# Minibinder mutations at the surface of a Propionibacteriales glyoxalase

The target is a glyoxalase from Propionibacteriales.

Target sequence: MDFKYRQTVLDASDIDAEAAFWAGLLDGTISPGSDRWRNVWIDSNWQLAIQLAEDHLPPTWPDKAVPQQIHFDLYVEGAAAVGPVAAKIIELGGRVARPAPDRSTPRGIDVFASPAGHLVCICWLPREDQ

Starting binder: QKFLSEKDVYSVVFSSVEEAKKKLKEKYGIDLEDLKEDIKELEKIATAFLKNNGHITDKKEAKEALKQLLIVVKAYLEYVIERAKKAAQ

This is the structural model for those sequences.
Amino acid sequence: MDFKYRQTVLDASDIDAEAAFWAGLLDGTISPGSDRWRNVWIDSNWQLAIQLAEDHLPPTWPDKAVPQQIHFDLYVEGAAAVGPVAAKIIELGGRVARPAPDRSTPRGIDVFASPAGHLVCICWLPREDQ
Amino acid sequence: QKFLSEKDVYSVVFSSVEEAKKKLKEKYGIDLEDLKEDIKELEKIATAFLKNNGHITDKKEAKEALKQLLIVVKAYLEYVIERAKKAAQ
Repeated sequence: MDFKYRQTVLDASDIDAEAAFWAGLLDGTISPGSDRWRNVWIDSNWQLAIQLAEDHLPPTWPDKAVPQQIHFDLYVEGAAAVGPVAAKIIELGGRVARPAPDRSTPRGIDVFASPAGHLVCICWLPREDQ
Repeated sequence: QKFLSEKDVYSVVFSSVEEAKKKLKEKYGIDLEDLKEDIKELEKIATAFLKNNGHITDKKEAKEALKQLLIVVKAYLEYVIERAKKAAQ
């Protein structure tokens, strides 16, 4: 089976804020869609889209009142590489959802949320040159 | 009453920068002389943080927001420290 496009669609009540977050984080570009849609191009194909949901409830994770269902893992090399990413996430309107308890370990995870509350885990791995 | 001020936000940034400079000097013998671009980046973070949290008028919520800012600023300064250590090798 040959699919022409593959994309992940995220709900948001503010589609411009959400699209700007993912485009900024992933070095993508936003193309206009409609009043209810933004496309986020990461490479030569569409990778994300943001769909308007006026009544969207952001996930409250790690609290369970509004559970998250799907999230993103992004991998970086070494714990120190988390710092610039965390800074960029805040600059783009994201927030800390759960900081790593210890960044001195060779592996770990800092959890952030987009403006719409979609989780993005910044996962560090051991540096290959160490 | 408004509990999240520009003064509080920038205080987190600048006190963290001074702590990082002190750590580098005392632990590794490295003088950080050129932080202009890193300070610009942290000021952008502070500005964005104020914009995103300007609505806060609850004392407990403001304290929690400042804790999140501190976490991010310290994570960025850990990167700056590692970059400085690598450059000194």

All structures and outcomes here are computed predictions, not laboratory measurements.

## Contacts around target Ile90

The first step applies K44R and N52I to binder helix 2, where Lys44 forms a salt bridge with target Glu91 and Asn52 hydrogen-bonds to the target's Ile90 backbone. With these mutations, binding should weaken sharply. Arg44 only grazes Glu91, Ile52 rests on target Gly93, and binder Phe49 leaves Ile90. The lost salt bridge may contribute.

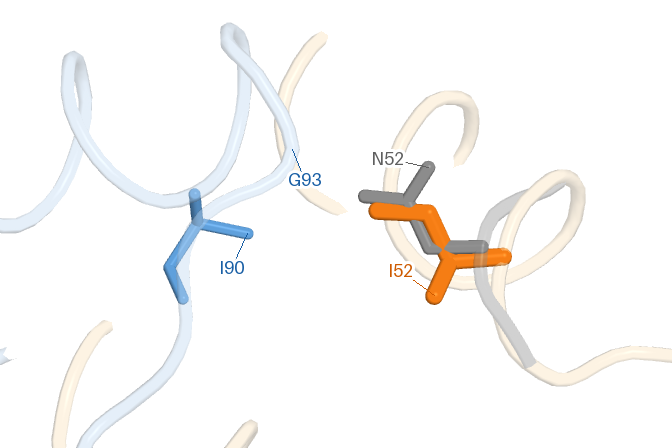
N52I near target Ile90 and Gly93, with the old side chain gray, the new one orange and target residues blue. Each close-up shows one of several predicted models, with close polar atoms joined by dashes; the description keeps to bonds found in a majority of the models.

Next come A48S and Y79V. Binder Ala48 lies against target Glu91, and Tyr79, in helix 3, against target Pro84. Were the binder to adopt both, the predicted result would be a large loss of binding. No reliable pose emerges, though valine may be too short to cover the proline ring.

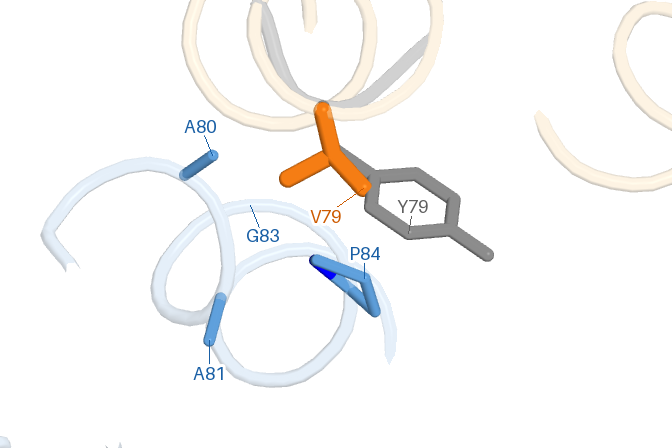
Y79V overlaid on the earlier pose, near target Ala80, Gly83 and Pro84.

N52H and Q68M replace two binder amides that hydrogen-bond to the target backbone, at Ile90 and Val96 respectively. Against the template, the best design so far, the predicted outcome is a wash, and neither is kept. His52 meets target Gly93, and Met68 covers target Val96 and Pro99. Added packing may offset the lost bonds.

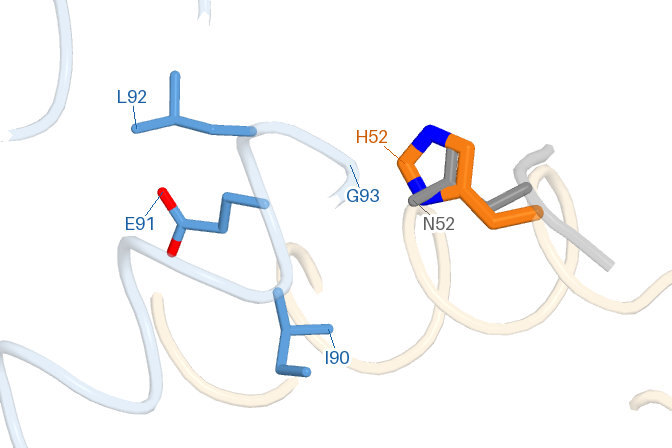
N52H beside target Ile90, Glu91 and Gly93.

F49L and V72Q alter two binder residues touching target Ile90, with Val72 also reaching target Ala86. The pair merits a look because it is expected to impair binding severely. The pose is uncertain, but a polar glutamine plausibly suits this nonpolar patch poorly.

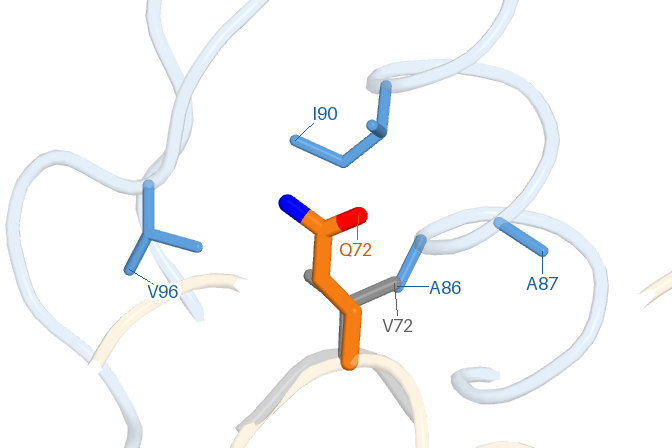
V72Q overlaid on the earlier pose, near target Ala86, Ile90 and Val96.

A48M and E82P change the binder's contacts with target Glu91 and Ala80, respectively. When both are applied, binding should fall steeply. No dependable pose results. Methionine could crowd the interface, or proline could distort helix 3.

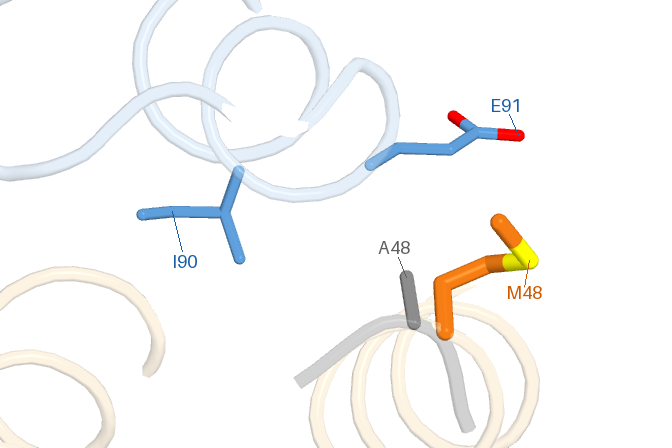
A48M beside target Ile90 and Glu91.

F49I and Q68Y revisit binder Phe49, on target Ile90, and Gln68, on target Val96. Adopting them would bring a large predicted loss, again without a trustworthy pose. Both replacements of Phe49 accompany losses, which hints that its ring matters, although neither is tested alone.

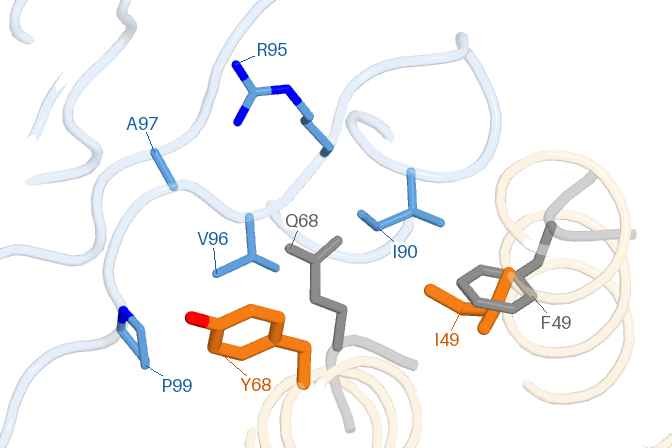
Q68Y and F49I near target Ile90, Arg95, Val96 and Pro99.

V72A shrinks the binder residue on target Ala86 and Ile90, while K86R replaces a lysine near the like-charged target Arg127. The computed outcome is a gain, and this variant becomes the template. Ala72 retains both contacts, and binder Arg86 packs against Arg127. Binder Gln68 and Ile71 now reach target Arg95 and Val96, respectively, and Asn52 moves its backbone bond to target Glu91. Alanine may let the helices settle closer, though arginine could share the credit.

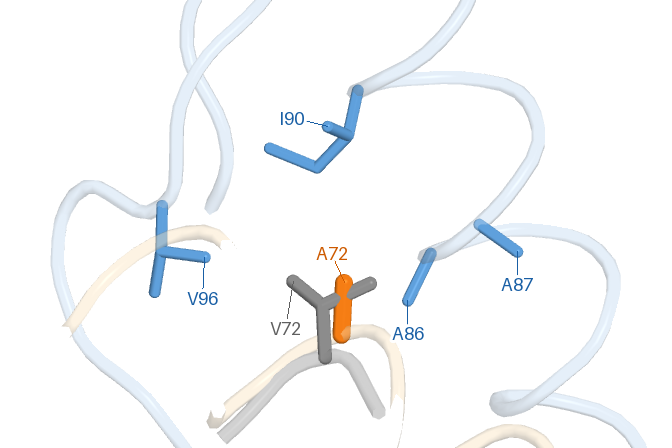
V72A among target Ala86, Ala87, Ile90 and Val96.

## The length of binder helix 3

N52Q lengthens the binder amide bonded to the target's Glu91 backbone, and I71T changes the residue covering target Val96 and Pro99. The step is of interest because it should greatly impair binding. Gln52 bonds to the backbone of both Ile90 and Glu91, and Thr71 keeps its partners, but binder Gln68 leaves target Arg95. Threonine's hydroxyl may be a poor match for nonpolar neighbors.

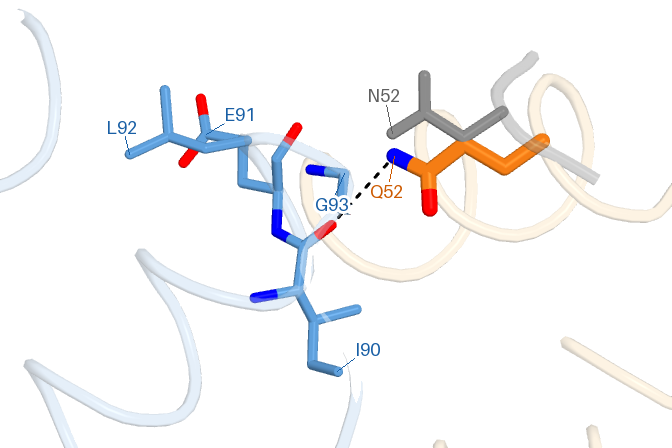
N52Q beside target Ile90, Glu91 and Gly93.

E78I and E82R remove two binder glutamates near target Ala80, which Glu78 brushes and Glu82 packs against. With both applied, binding should weaken greatly. No credible pose is found. Added positive charge might be unwelcome near the target's Arg103 and Arg127.

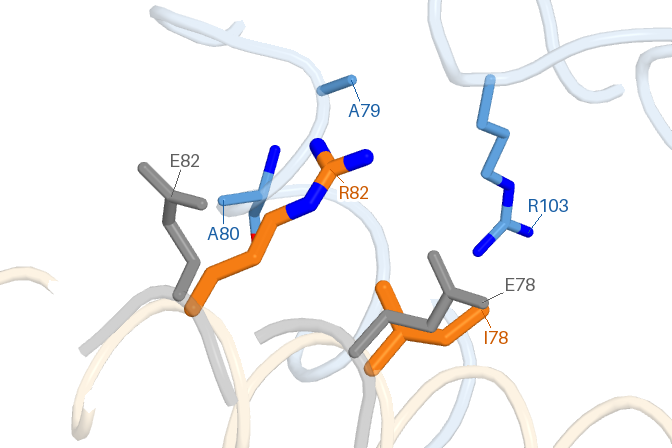
E82R and E78I near target Ala79, Ala80 and Arg103.

E41Q neutralizes a binder glutamate close to target Glu91, and Q68I replaces the glutamine that touches target Arg95 and bonds to the Val96 backbone. The expected result would be a major loss. Gln41 hydrogen-bonds to Glu91, but the binder shifts, with Ile68 contacting target Val96, Pro99, Asp110 and Phe112. The Lys44 salt bridge and the bond to Val96 disappear, probably outweighing the new packing.

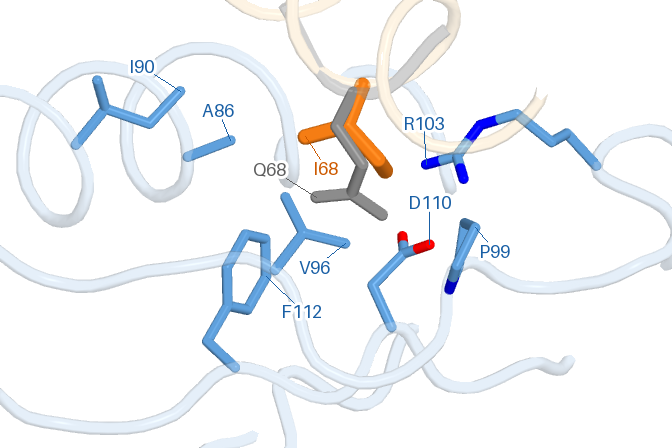
Q68I with the old binder overlaid on the new pose, near target Val96, Pro99, Asp110 and Phe112.

Y76W enlarges the binder ring lying across target Gly83, Pro84 and Ala87, while E78L replaces the glutamate skimming target Ala80. Relative to the template, the prediction is a large loss. Trp76 misses Gly83, Leu78 scarcely reaches target Arg103, and binder Ala72 leaves target Ala86. The bulkier ring may hold the helices apart.

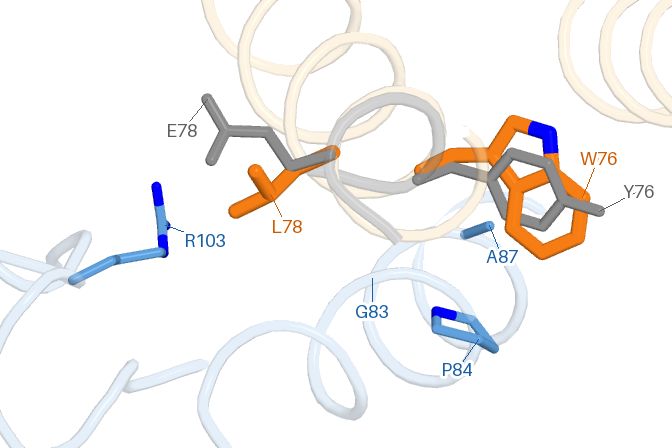
Y76W and E78L near target Gly83, Pro84, Ala87 and Arg103.

Q68E adds charge to the binder residue at target Arg95 and Val96, and Y76A removes the ring from target Gly83, Pro84 and Ala87. The combination deserves attention because it is predicted to impair binding heavily. With no reliable pose the cause is open, but alanine would leave much of the tyrosine's patch uncovered.

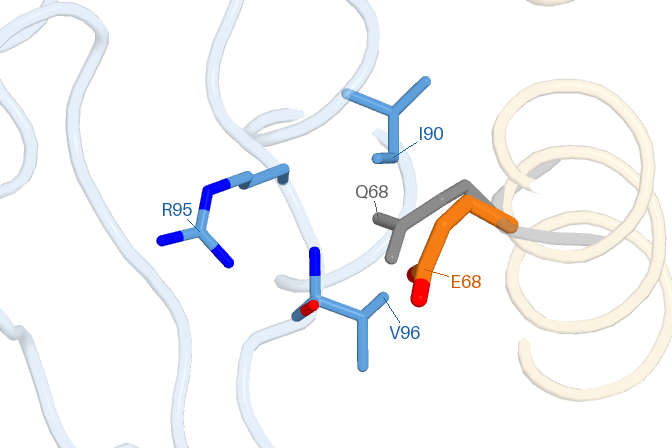
Q68E overlaid on the earlier pose, near target Ile90, Arg95 and Val96.

## Binder position 41 and the target's strand edge

E41Y replaces the binder glutamate near the like-charged target Glu91, and A75L enlarges an alanine that just reaches target Gly83, Ala86 and Arg103. When both are applied, binding should strengthen, and the variant becomes the template. Tyr41 packs on target Ala87, Leu75 rests on Ala86 and Arg103, and binder Ile45 picks up target Ile90 and Glu91. Relieved repulsion and a better-filled gap are both plausible causes.

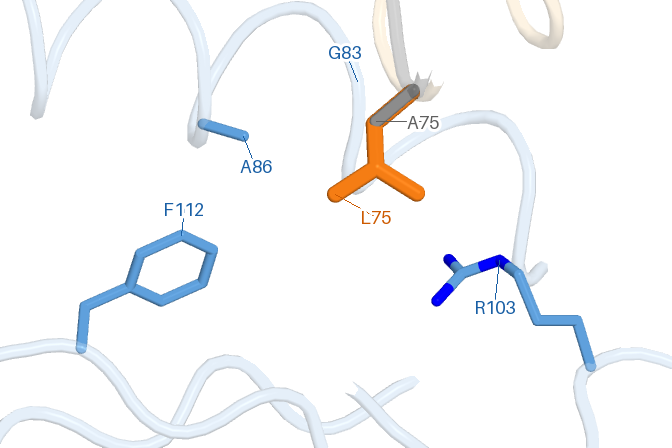
A75L among target Gly83, Ala86, Arg103 and Phe112.

Y41N and I71A shrink binder Tyr41, on target Ala87, and Ile71, on target Val96 and Pro99. Together they would cause a large predicted loss. Asn41 makes no lasting contact and Ala71 retains only Val96. Although binder Leu75 reaches target Asp110 and Phe112, helix 2 loses contacts with Ile90 and Glu91, suggesting that the smaller residues support it poorly.

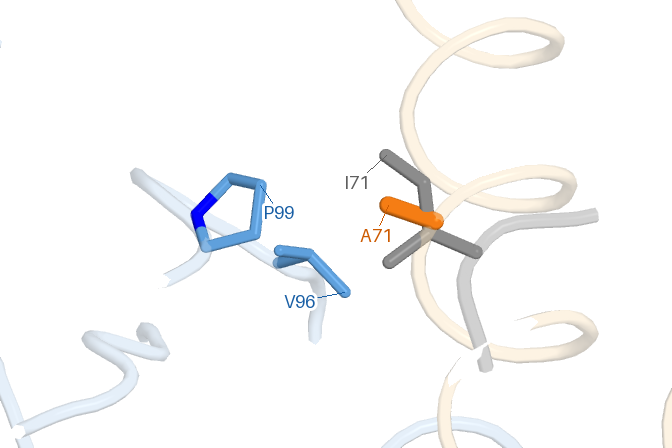
I71A beside target Val96 and Pro99.

I71F puts a ring at the binder's contact with target Val96 and Pro99, while Y76L removes one from target Gly83, Pro84 and Ala87. The modelled outcome is a loss. Both positions keep their partners, and Phe71 adds target Phe112. Binder Tyr41 trades Ala87 for a hydrogen bond to target Glu91, and Ile45 leaves Ile90 and Glu91, so the altered shapes may loosen helix 2.

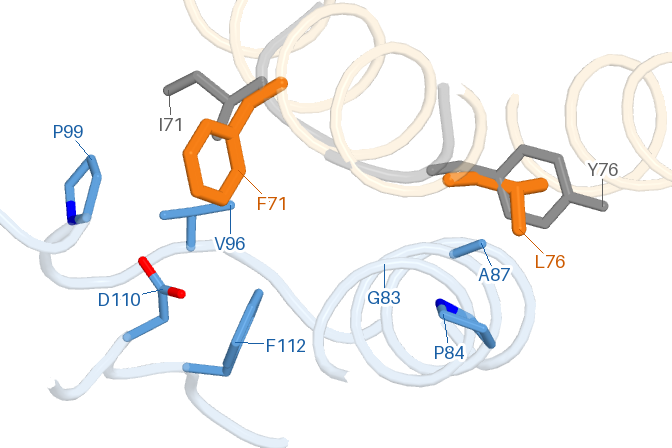
I71F and Y76L near target Gly83, Pro84, Ala87, Val96, Pro99 and Phe112.

Y41F removes the hydroxyl from the binder ring on target Ala87, and Q68F replaces the amide at target Arg95 and Val96. This pair is worth examining because it should markedly impair binding. Phe41 stays on Ala87, but Phe68 only packs on Val96, and binder Asn52 loses target Glu91 and Gly93. The missing backbone bonds may account for part of the drop.

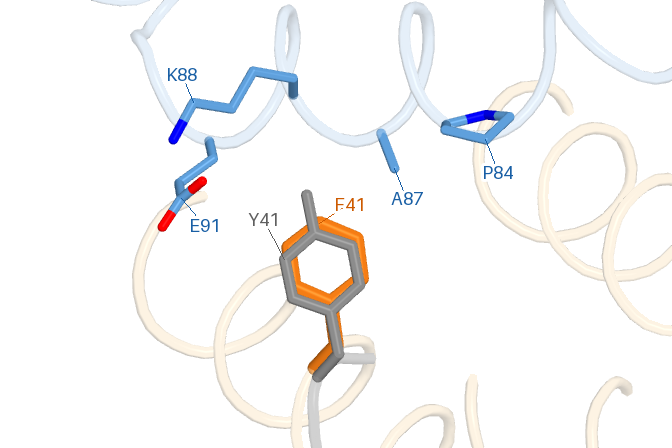
Y41F near target Pro84, Ala87, Lys88 and Glu91.

I45V trims the binder residue on target Ala87, Ile90 and Glu91, and Q68E again changes the glutamine at target Arg95 and Val96. With these applied, binding should strengthen, and both enter the template. Val45 keeps its partners, and binder Tyr41 gains a hydrogen bond to Glu91. Glu68 preserves the Val96 backbone bond and adds a salt bridge to Arg95, a likely contributor. This suggests that Y76A drove the earlier loss involving Q68E, although the templates differ.

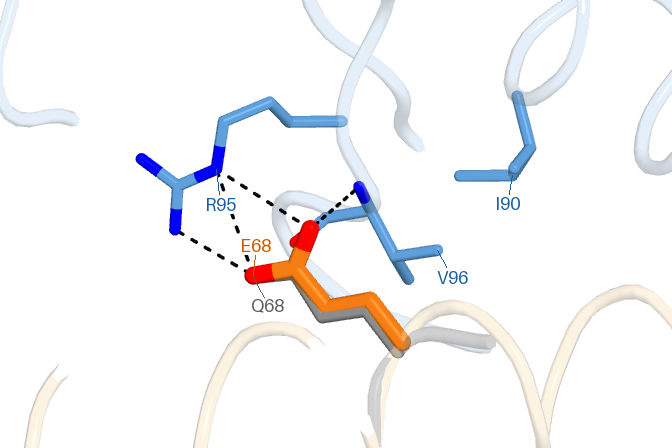
Q68E beside target Ile90, Arg95 and Val96.

Y41F now accompanies A48T. Binder Tyr41 touches target Ala87 and bonds to target Glu91, against which Ala48 also sits. Were the binder to take both, the expected result would be weaker binding. Phe41 and Thr48 keep their packing, but the hydroxyl's bond is gone, and binder Asn52 again loses Glu91 and Gly93. That recurrence suggests the tyrosine helps position helix 2.

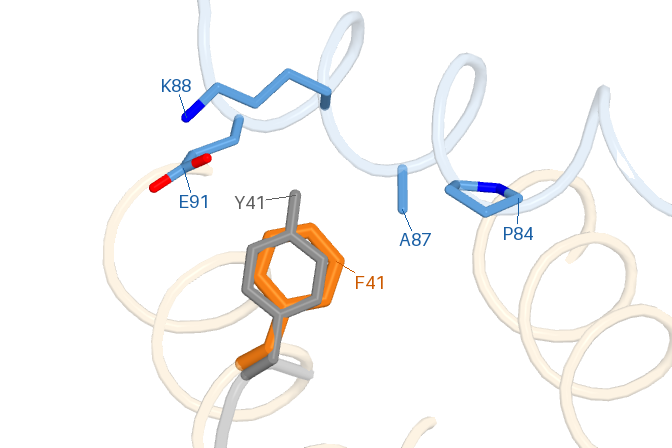
Y41F beside target Ala87, Lys88 and Glu91.

## The assembled interface

The best design carries E41Y, I45V, Q68E, V72A, A75L and K86R. It has a confidently modelled interface and is predicted to bind far better than the starting binder.

Final binder: QKFLSEKDVYSVVFSSVEEAKKKLKEKYGIDLEDLKEDIKYLEKVATAFLKNNGHITDKKEAKEALKELLIAVKLYLEYVIERAKRAAQ

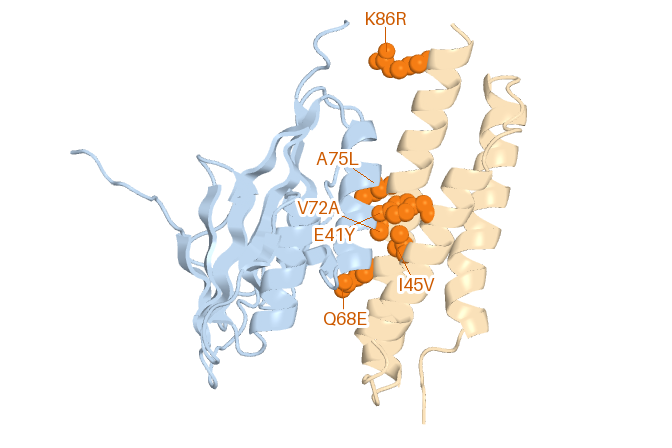
The final complex, with the target pale blue, the binder pale orange and side chains that differ from the start as orange spheres.

Because mutations come in pairs, individual preferences remain inferences. The predictions favor close nonpolar packing along the target helix from Gly83 to Ile90, using small binder residues at 45, 48 and 72, leucine at 75, and rings at 49, 76 and 79. Binder Ile71 covers target Val96 and Pro99.

Around that core, they favor complementary polar groups. Binder Tyr41, Lys44 and Asn52 engage target Glu91, while Glu68 pairs with target Arg95 and the Val96 backbone. Binder Glu82 rests on target Ala80, and Arg86 forms a salt bridge with target Asp129.

The predictions argue against polar residues at binder positions 71 and 72, ringed or β-branched residues at 68, anything larger than alanine at 48, and replacing Tyr76 or the glutamates at 78 and 82.